Nanobody mutants against HEAT repeat domain-containing protein

The target is HEAT repeat domain-containing protein, and the binder is a nanobody; both chains are numbered sequentially from their first residue.

Target sequence: MSLVELIAQADARGLAASGLACSDRCVPLVYEDDDLLRPLWAHLADGSDWSESLEKARAALTTVDPGEDEAALLVRRMLEEAPAERSGEALREWADACSLAALQVHRLLDPATEDTAPAADAAEDRDGGTEETSSPLVAAELRRQTVVLELVAEHGANGLRRALDVSIEGRRVLQAVVSRRARSQG

Starting nanobody, the first reference: QVQLQESGGGLVQAGGSLRLSCAASGSIDGIRRTGWYRQAPGKQRELVAAIFPLGGTKYANSVKGRFTISRDNAANTVYLQMNSLKPEDTAVYYCNVGIIDDSYDLDDYWGQGTQVTVSS

Co-folded model of the target and the binder:
């Protein structure tokens, strides 16, 4: 089942988990606290309202000026557009936008894509036919998004701990790549 | 391991300028964040400025518009340009670098500190 199909079939918990995981993998690139989004995971696990914790996370993120870097702006937008209510079309639209934004962040940062023609947009990467692209970071992110959606679809709330573990791993990998990239562009 | 060397501190009159430098050496792959903190006598250490790998910046409200953080990635050096200095800026300034090591653990490294004294 393609990533597009998994998102289309996901329930509210799956959509929220996917959007949160995408955000959690990317936010450490633009903010200092790796645990900024941890309260949101807790609310998702017990089903409680996350609106207050979401506003706190947004407020914290605004203390950093992203400048004009495209990847940093994409990451900022993921949290800015998160819905306070974990239901309805807004949640589906947000989860879909986070999926695309996270893939684009990985594409922008993958050194393998710097030497090629402008890459296709993130929507093409999700079509399944692009798994074999020249971007190892994008391929890894596609797998992470797929795994998170499958874990929640199969296990419901019981899959959230493993979904968090996948996000922590991906976050660390991305941070290392970005640090090396920044040094080479100095 | 990582070594951080601060320099550029000293005594300056109010309204003056200083430029702090922090040069990193050793196992410096995986830098995720670099920042300047300061600690005045009897106070807690506080963030002054930070720069992130994607170029984003954060400043304490008390220094916005007067201080500028920047970096030279080729030299593995981060700078803090401090303009319009005030006596309240008197403190020991510390460089901090956060690094993800080969085990994917986040390690924080600190410099030894450099004294900045602003006389009125």
């Amino acid at each position: 089942m393609s990533l597009v199909e998994l998102i289309a079939q996901a329930d509210a918990r799956g959509l929220a988990a996917s959007g949160l995981a995408c955000s959690d993998r990317c936010v450490p690139l633009v903010y200092e606290d790796d645990d900024l989004l941890r309260p949101l995971w807790a609310h998702l696990a017990d089903g409680s309202d996350w609106s207050e914790s979401l506003e706190k996370a947004r407020a914290a993120l605004t203390t950093v000026d992203p400048g004009e870097d495209e990847a940093a702006l994409l990451v900022r937008r993921m949290l800015e557009e998160a819905p306070a209510e974990r239901s309805g079309e807004a949640l589906r639209e947000w989860a879909d936008a986070c999926s695309l934004a996270a893939l684009q962040v990985h594409r922008l940062l993958d050194p393998a894509t710097e030497d090629t023609a402008p890459a296709a947009d993130a929507a093409e990467d999700r079509d399944g036919g692009t798994e074999e692209t020249s971007s190892p970071l994008v391929a890894a992110e596609l797998r992470r998004q797929t795994v998170v959606l499958e874990l929640v679809a199969e296990h419901g709330a019981n899959g959230l701990r493993r979904a968090l573990d996948v996000s922590i791993e991906g976050r660390r990998v991305l941070q290392a790549v970005v640090s090396r990239r920044a040094r080479s562009q100095g | 391991q990582v070594q951080l060397q601060e320099s550029g501190g000293g005594l300056v009159q109010a309204g003056g300028s200083l430029r702090l430098s922090c040069a990193a050496s050793g196992s410096i792959d995986g830098i995720r964040r670099t920042g300047w903190y300061r600690q005045a006598p009897g106070k807690q250490r506080e963030l002054v400025a930070a720069i992130f790998p994607l170029g984003g910046t954060k400043y304490a409200n008390s220094v916005k518009g007067r201080f500028t953080i920047s970096r030279d990635n080729a030299a593995n050096t981060v700078y803090l340009q401090m303009n319009s200095l005030k006596p309240e800026d008197t403190a020991v300034y510390y460089c901090n670098v956060g690094i993800i090591d080969d085990s994917y653990d986040l390690d924080d490294y600190w410099g030894q500190g450099t004294q900045v004294t602003v006389s009125s």

Every structure and every binding effect described on this page is computed, not measured in a laboratory.

The first mutant is L54Q, in CDR2. In the reference, the binder's Leu54 lies against the target's Leu29, Ala71, Ala72 and Val178, a greasy patch made largely by helices. Computed binding goes down sharply, and the reference stays. The model no longer settles on a placement for the nanobody, so no contacts can be read for Gln54. A likely reason is that a polar amide is a poor match for a patch of aliphatic side chains.

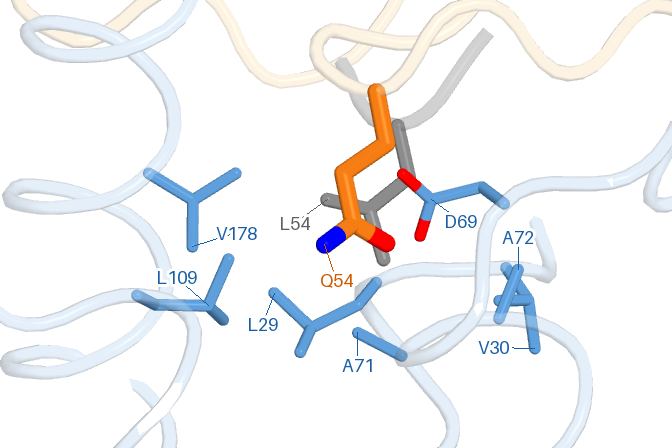
L54Q, with the old side chain in gray, the new one in orange and target residues in blue, including Leu29, Ala71, Ala72 and Val178; the mutant is laid onto the earlier pose. In every panel, a dashed line is a polar contact in that particular model; the description keeps to bonds found in a majority of the models.

Next comes Y104F, in CDR3. Tyr104 rests on the target's Arg172 and Val173, and its backbone hydrogen-bonds to Arg172. The mutant scores about level with the reference, which is kept. Phe104 still lies against Arg172, but the backbone hydrogen bond and the Val173 contact are gone. The aromatic ring common to both residues probably supplies most of what matters here, with the hydroxyl adding little.

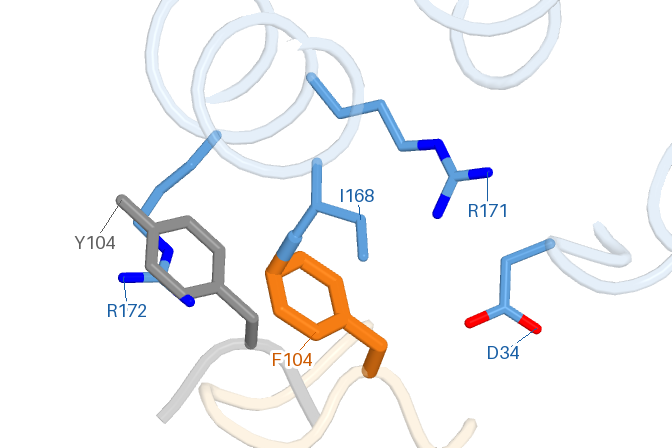
Y104F beside the target's Arg171 and Arg172, with the old binder laid onto the new pose.

K58N changes another CDR2 residue. Lys58 forms a salt bridge with the target's Glu32 and lies along Thr63 and Val64. The mutant is predicted to bind far worse, so the reference is unchanged. Again the model gives no dependable placement, and the fate of these contacts is unknown. Asn is shorter than Lys and carries no charge, so it probably cannot replace the salt bridge to Glu32.

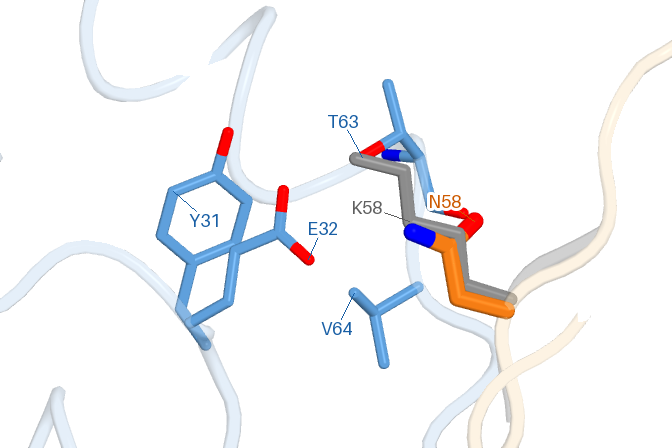
K58N near the target's Glu32, Thr63 and Val64, with the mutant laid onto the earlier pose.

D29N sits in CDR1, where Asp29 forms a salt bridge with the target's Arg183. This mutant scores above the reference and replaces it. Asn29 hydrogen-bonds to Arg180, while its backbone hydrogen-bonds to Arg183. Elsewhere, Leu54 gains a backbone-to-backbone hydrogen bond with Leu29, and Pro53 loses its contact with Val178. The new hydrogen bonds may more than repay the lost salt bridge, though the contacts alone don't prove it.

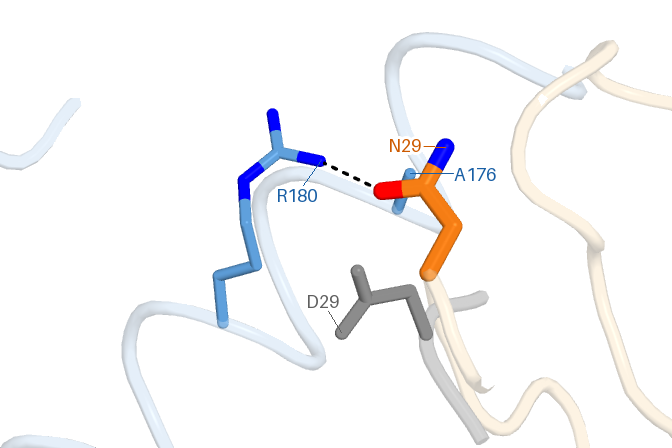
D29N near the target's Arg180 and Ala176, with the old binder laid onto the new pose.

F52T trims a large CDR2 side chain. Phe52 covers the target's Val30, Tyr31, Glu32 and Val64. The change is predicted to strengthen binding, and the mutant becomes the reference. Thr52 keeps its contacts with Val30, Tyr31 and Val64 but not Glu32. The binder's Arg33 now hydrogen-bonds to the backbone of Glu32 and forms a salt bridge with Asp34, while Ile100 and Tyr104 lose their side-chain contacts with Gln175, Arg172 and Val173. Arg33's new polar contacts may outweigh these losses.

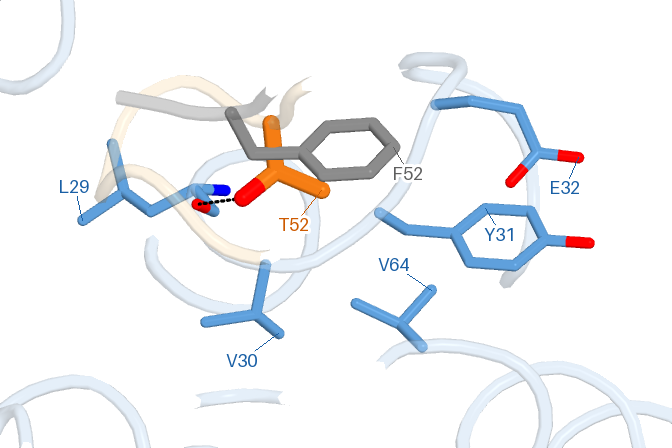
F52T among the target's Val30, Tyr31, Glu32 and Val64.

L106F is a CDR3 change. Leu106 touches the target only at Arg172. Computed binding hardly moves, and the reference stays. Phe106 reaches more of the surface, meeting Asp34, Arg171, Arg172 and Gln175, and Ile100 regains contact with Gln175. The wider contact brings no predicted gain, perhaps because these neighbors are charged or polar and offer a greasy ring little.

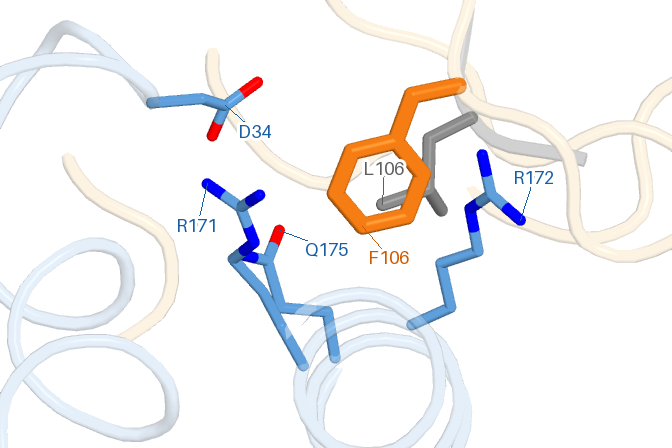
L106F beside the target's Asp34, Arg171, Arg172 and Gln175.

R32N/K58F/D105E makes three changes. Arg32 forms a salt bridge with the target's Asp34 and hydrogen-bonds to Gln175. Lys58 forms a salt bridge with Glu32, hydrogen-bonds to Thr63 and lies against both residues and Val64. Asp105 forms a salt bridge with Arg172. The mutant scores far below the reference, which is kept, and has no reliable pose. Two of the changes remove positive charge facing acidic target residues, a plausible cause, but the trio cannot be separated.

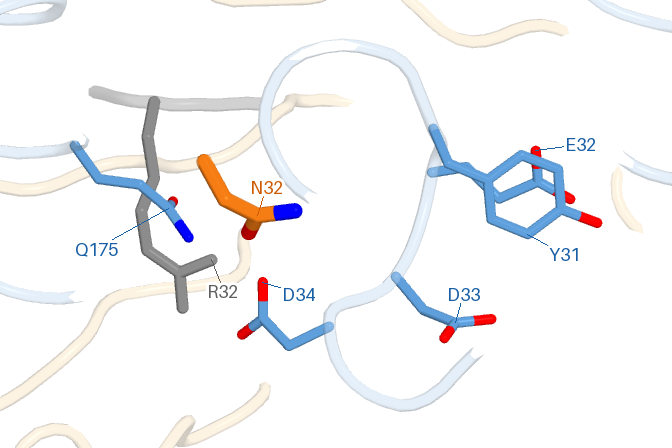
R32N, from the triple mutant, near the target's Glu32, Asp34 and Gln175, laid onto the earlier pose.

P53I/G56L/I100L enlarges two CDR2 residues and reshapes one in CDR3. Pro53 rests on the target's Leu29, Gly56 only grazes Val64, Asp65 and Pro66, and Ile100 meets Ala176. Computed binding falls a long way, and the reference stands. Ile53 adds contacts with Gln175, Val178 and Ser179, Leu56 reaches Val30, Val64 and Pro66, and Leu100 stays on Ala176. Yet Leu54 loses its backbone hydrogen bond with Leu29 and its contacts with Ala71 and Val178. The added bulk may push Leu54 out of place; which change is responsible is unclear.

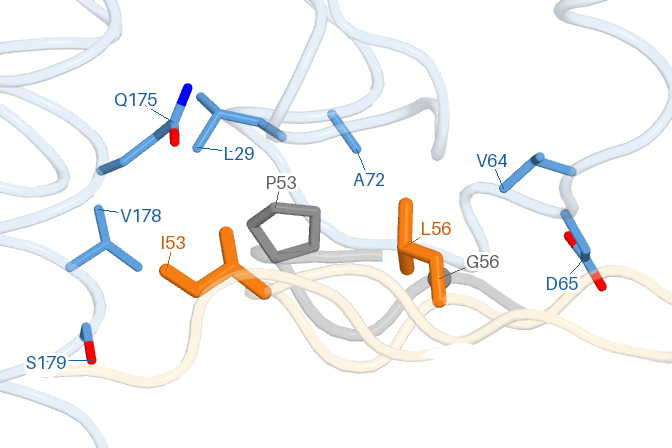
P53I and G56L, from the triple mutant, near the target's Leu29, Val64, Val178 and Ser179.

G30K/R32S/L54V combines two CDR1 changes with one in CDR2. Gly30 comes only lightly near the target's Ser179 and Arg183. Arg32 bridges to Asp34 and hydrogen-bonds to Gln175. Leu54 fills the patch around Leu29, Ala71, Ala72, Leu109 and Val178, with a backbone-to-backbone hydrogen bond to Leu29. This mutant is predicted to bind much worse, leaving the reference in place. No trustworthy pose emerges, so the contacts cannot say which change does the harm. One possibility is that Lys30 sets a positive charge close to Arg183.

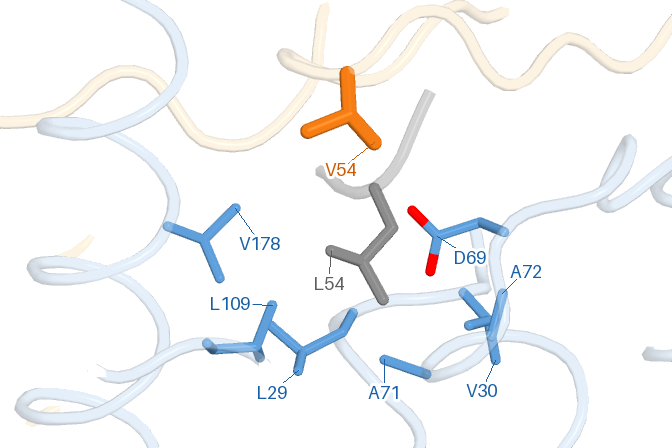
L54V, from the triple mutant, near the target's Leu29, Ala71, Ala72, Leu109 and Val178, laid onto the earlier pose.

R32L/R33K/T52F restores Phe at position 52 and alters two neighboring CDR1 arginines. Arg32 has the Asp34 salt bridge and Gln175 hydrogen bond. Arg33 lies against the target's Glu32, hydrogen-bonds to its backbone and also bridges to Asp34. Thr52 touches Val30, Tyr31 and Val64. The predicted loss is large, and the reference stays. Leu32 merely rests on Gln175, Lys33 keeps only its packing against Glu32, and Phe52 covers Val30, Tyr31, Glu32 and Val64. Losing both salt bridges to Asp34 probably hurts, though the share of each change is unknown.

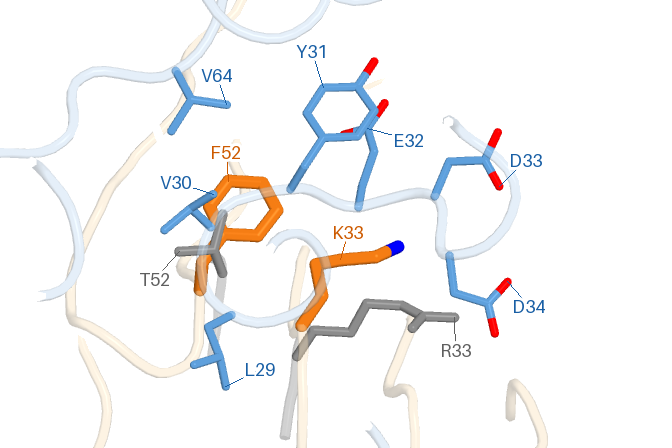
T52F and R33K, from the triple mutant, near the target's Val30, Tyr31, Glu32, Asp34 and Val64.

G56I/T57I/S103A touches CDR2 twice and CDR3 once. Gly56 grazes the target's Val64, Asp65 and Pro66, Thr57 shares a backbone-to-backbone hydrogen bond with Asp65, and Ser103 has no lasting contact. Computed binding is about the same, so the reference is kept. Ile56 now meets Val30, Pro66 and Ala72, but Ile57 and Ala103 make no lasting contact, and Lys58 loses its hold on Thr63 and Val64. The new greasy contacts may simply offset the losses.

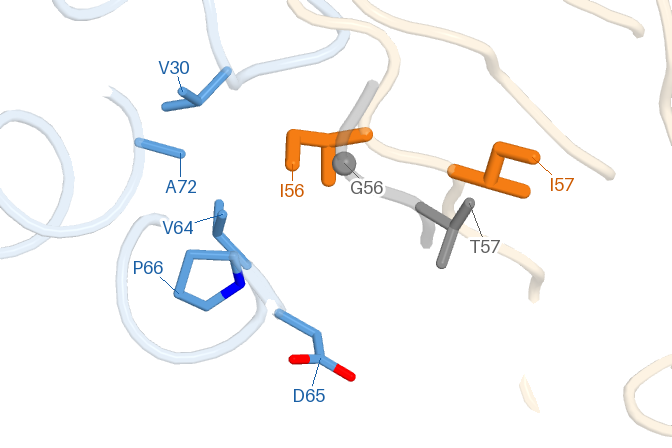
G56I and T57I, from the triple mutant, near the target's Val30, Asp65, Pro66 and Ala72.

R32S/R33K/T52F acts on the same positions as the earlier R32L/R33K/T52F, against the same reference, with Ser instead of Leu at position 32. The old contacts are therefore those already described for Arg32, Arg33 and Thr52. This mutant is predicted to bind better and becomes the reference. Ser32 keeps the hydrogen bond to Gln175, Lys33 forms a salt bridge with Glu32, and Phe52 again covers Val30, Tyr31, Glu32 and Val64. Lys58 gives up its own contacts with Glu32. Since only position 32 separates the two triples, Ser is clearly favored over Leu in this setting, plausibly because it is polar and can hydrogen-bond to Gln175.

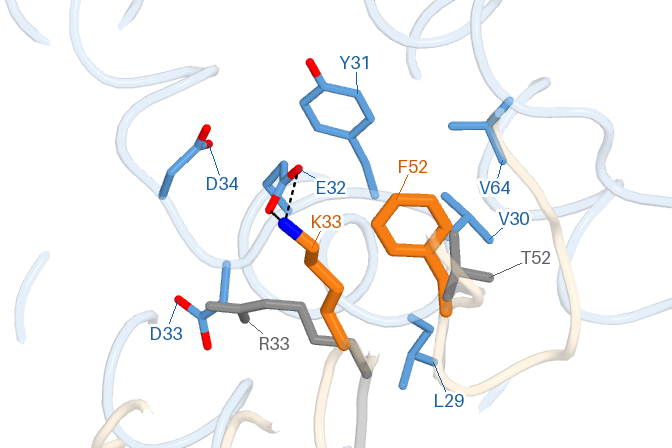
T52F and R33K, from the mutant with Ser32, near the target's Val30, Tyr31, Glu32, Asp34 and Val64.

F52G removes the side chain that covers the target's Val30, Tyr31, Glu32 and Val64. Computed binding drops heavily, and the reference stays. Gly52 has no lasting contact. Lys33 also loses its salt bridge with Glu32, and Leu54 its backbone hydrogen bond with Leu29. With no side chain, Gly probably leaves this surface uncovered.

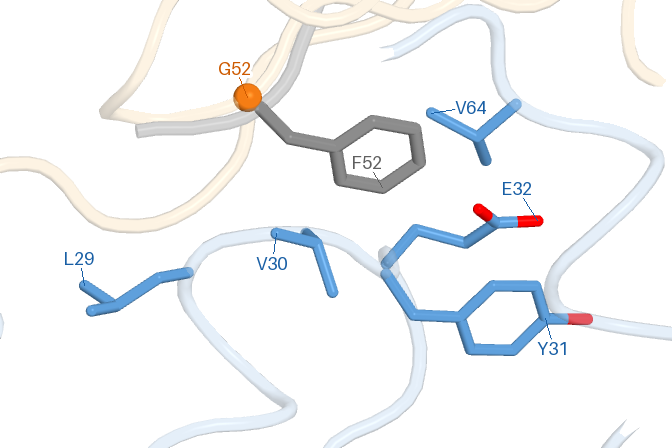
F52G near the target's Val30, Tyr31, Glu32 and Val64.

G56K puts a long, charged side chain where Gly56 only skims the target's Val64, Asp65 and Pro66. The mutant scores below the reference, which remains. Lys56 lies against Glu32 and hydrogen-bonds to it through both side chain and backbone, but the whole nanobody sits differently. Attraction between Lys and the acidic Glu32 may favor this other placement at the expense of better contacts.

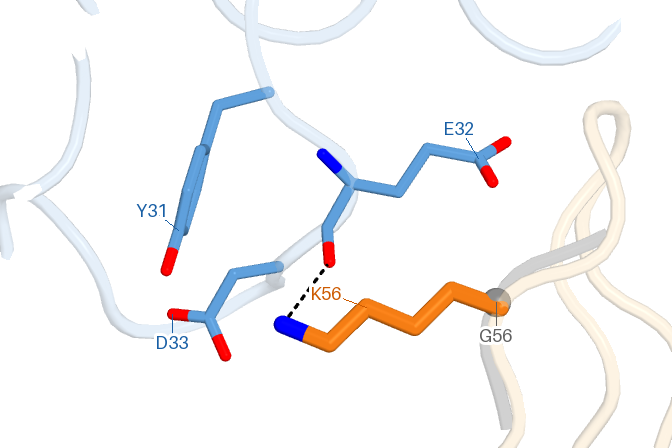
G56K near the target's Tyr31, Glu32 and Asp33, with the old binder laid onto the new pose.

T57M changes the CDR2 residue that shares a backbone-to-backbone hydrogen bond with the target's Asp65. The prediction is essentially unchanged, and the reference is kept. Met57 retains that same bond, which likely explains why the swap matters so little.

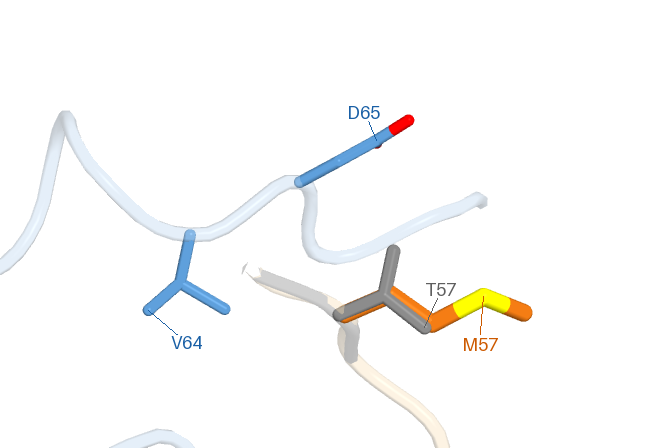
T57M near the target's Val64 and Asp65.

The best design overall is therefore the R32S/R33K/T52F mutant, which also carries D29N. Position 52 is back to its original Phe, so it differs from the start by D29N/R32S/R33K, and it is predicted to bind far better than the start.

Final nanobody: QVQLQESGGGLVQAGGSLRLSCAASGSINGISKTGWYRQAPGKQRELVAAIFPLGGTKYANSVKGRFTISRDNAANTVYLQMNSLKPEDTAVYYCNVGIIDDSYDLDDYWGQGTQVTVSS

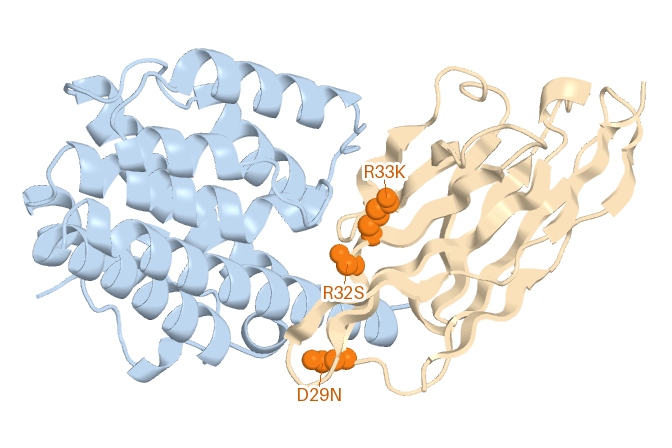
The whole final complex, with the target in pale blue, the nanobody in pale orange and the side chains that differ from the start as orange spheres.

What this target wants, as far as the predictions show, is a greasy CDR2 flanked by well-chosen polar residues. Position 54 favors Leu against Leu29, Ala71, Ala72, Leu109 and Val178; Gln is strongly disfavored, while Val was tried only in a failing combination. Position 52 needs a side chain over Val30, Tyr31 and Val64: Phe and Thr both serve, Gly does not. Position 58 favors Lys, with its length and charge, over Asn; Phe there is unresolved.

In CDR1, Asn at 29 is favored over Asp beside Arg180 and Arg183. At 32, small, polar Ser beats Leu when Lys33 and Phe52 are present. Lys33 suits acidic Glu32, but its own share of the gain is unproven. In CDR3, an aromatic residue at 104 is enough beside Arg172, and position 106 accepts Leu or Phe.

Position 57 tolerates change, and position 56 is best left as Gly: Lys weakens predicted binding, and larger greasy residues bring no gain in the combinations tried. Above all, the predictions advise against polar groups in the Leu54 patch and against stripping position 52 bare.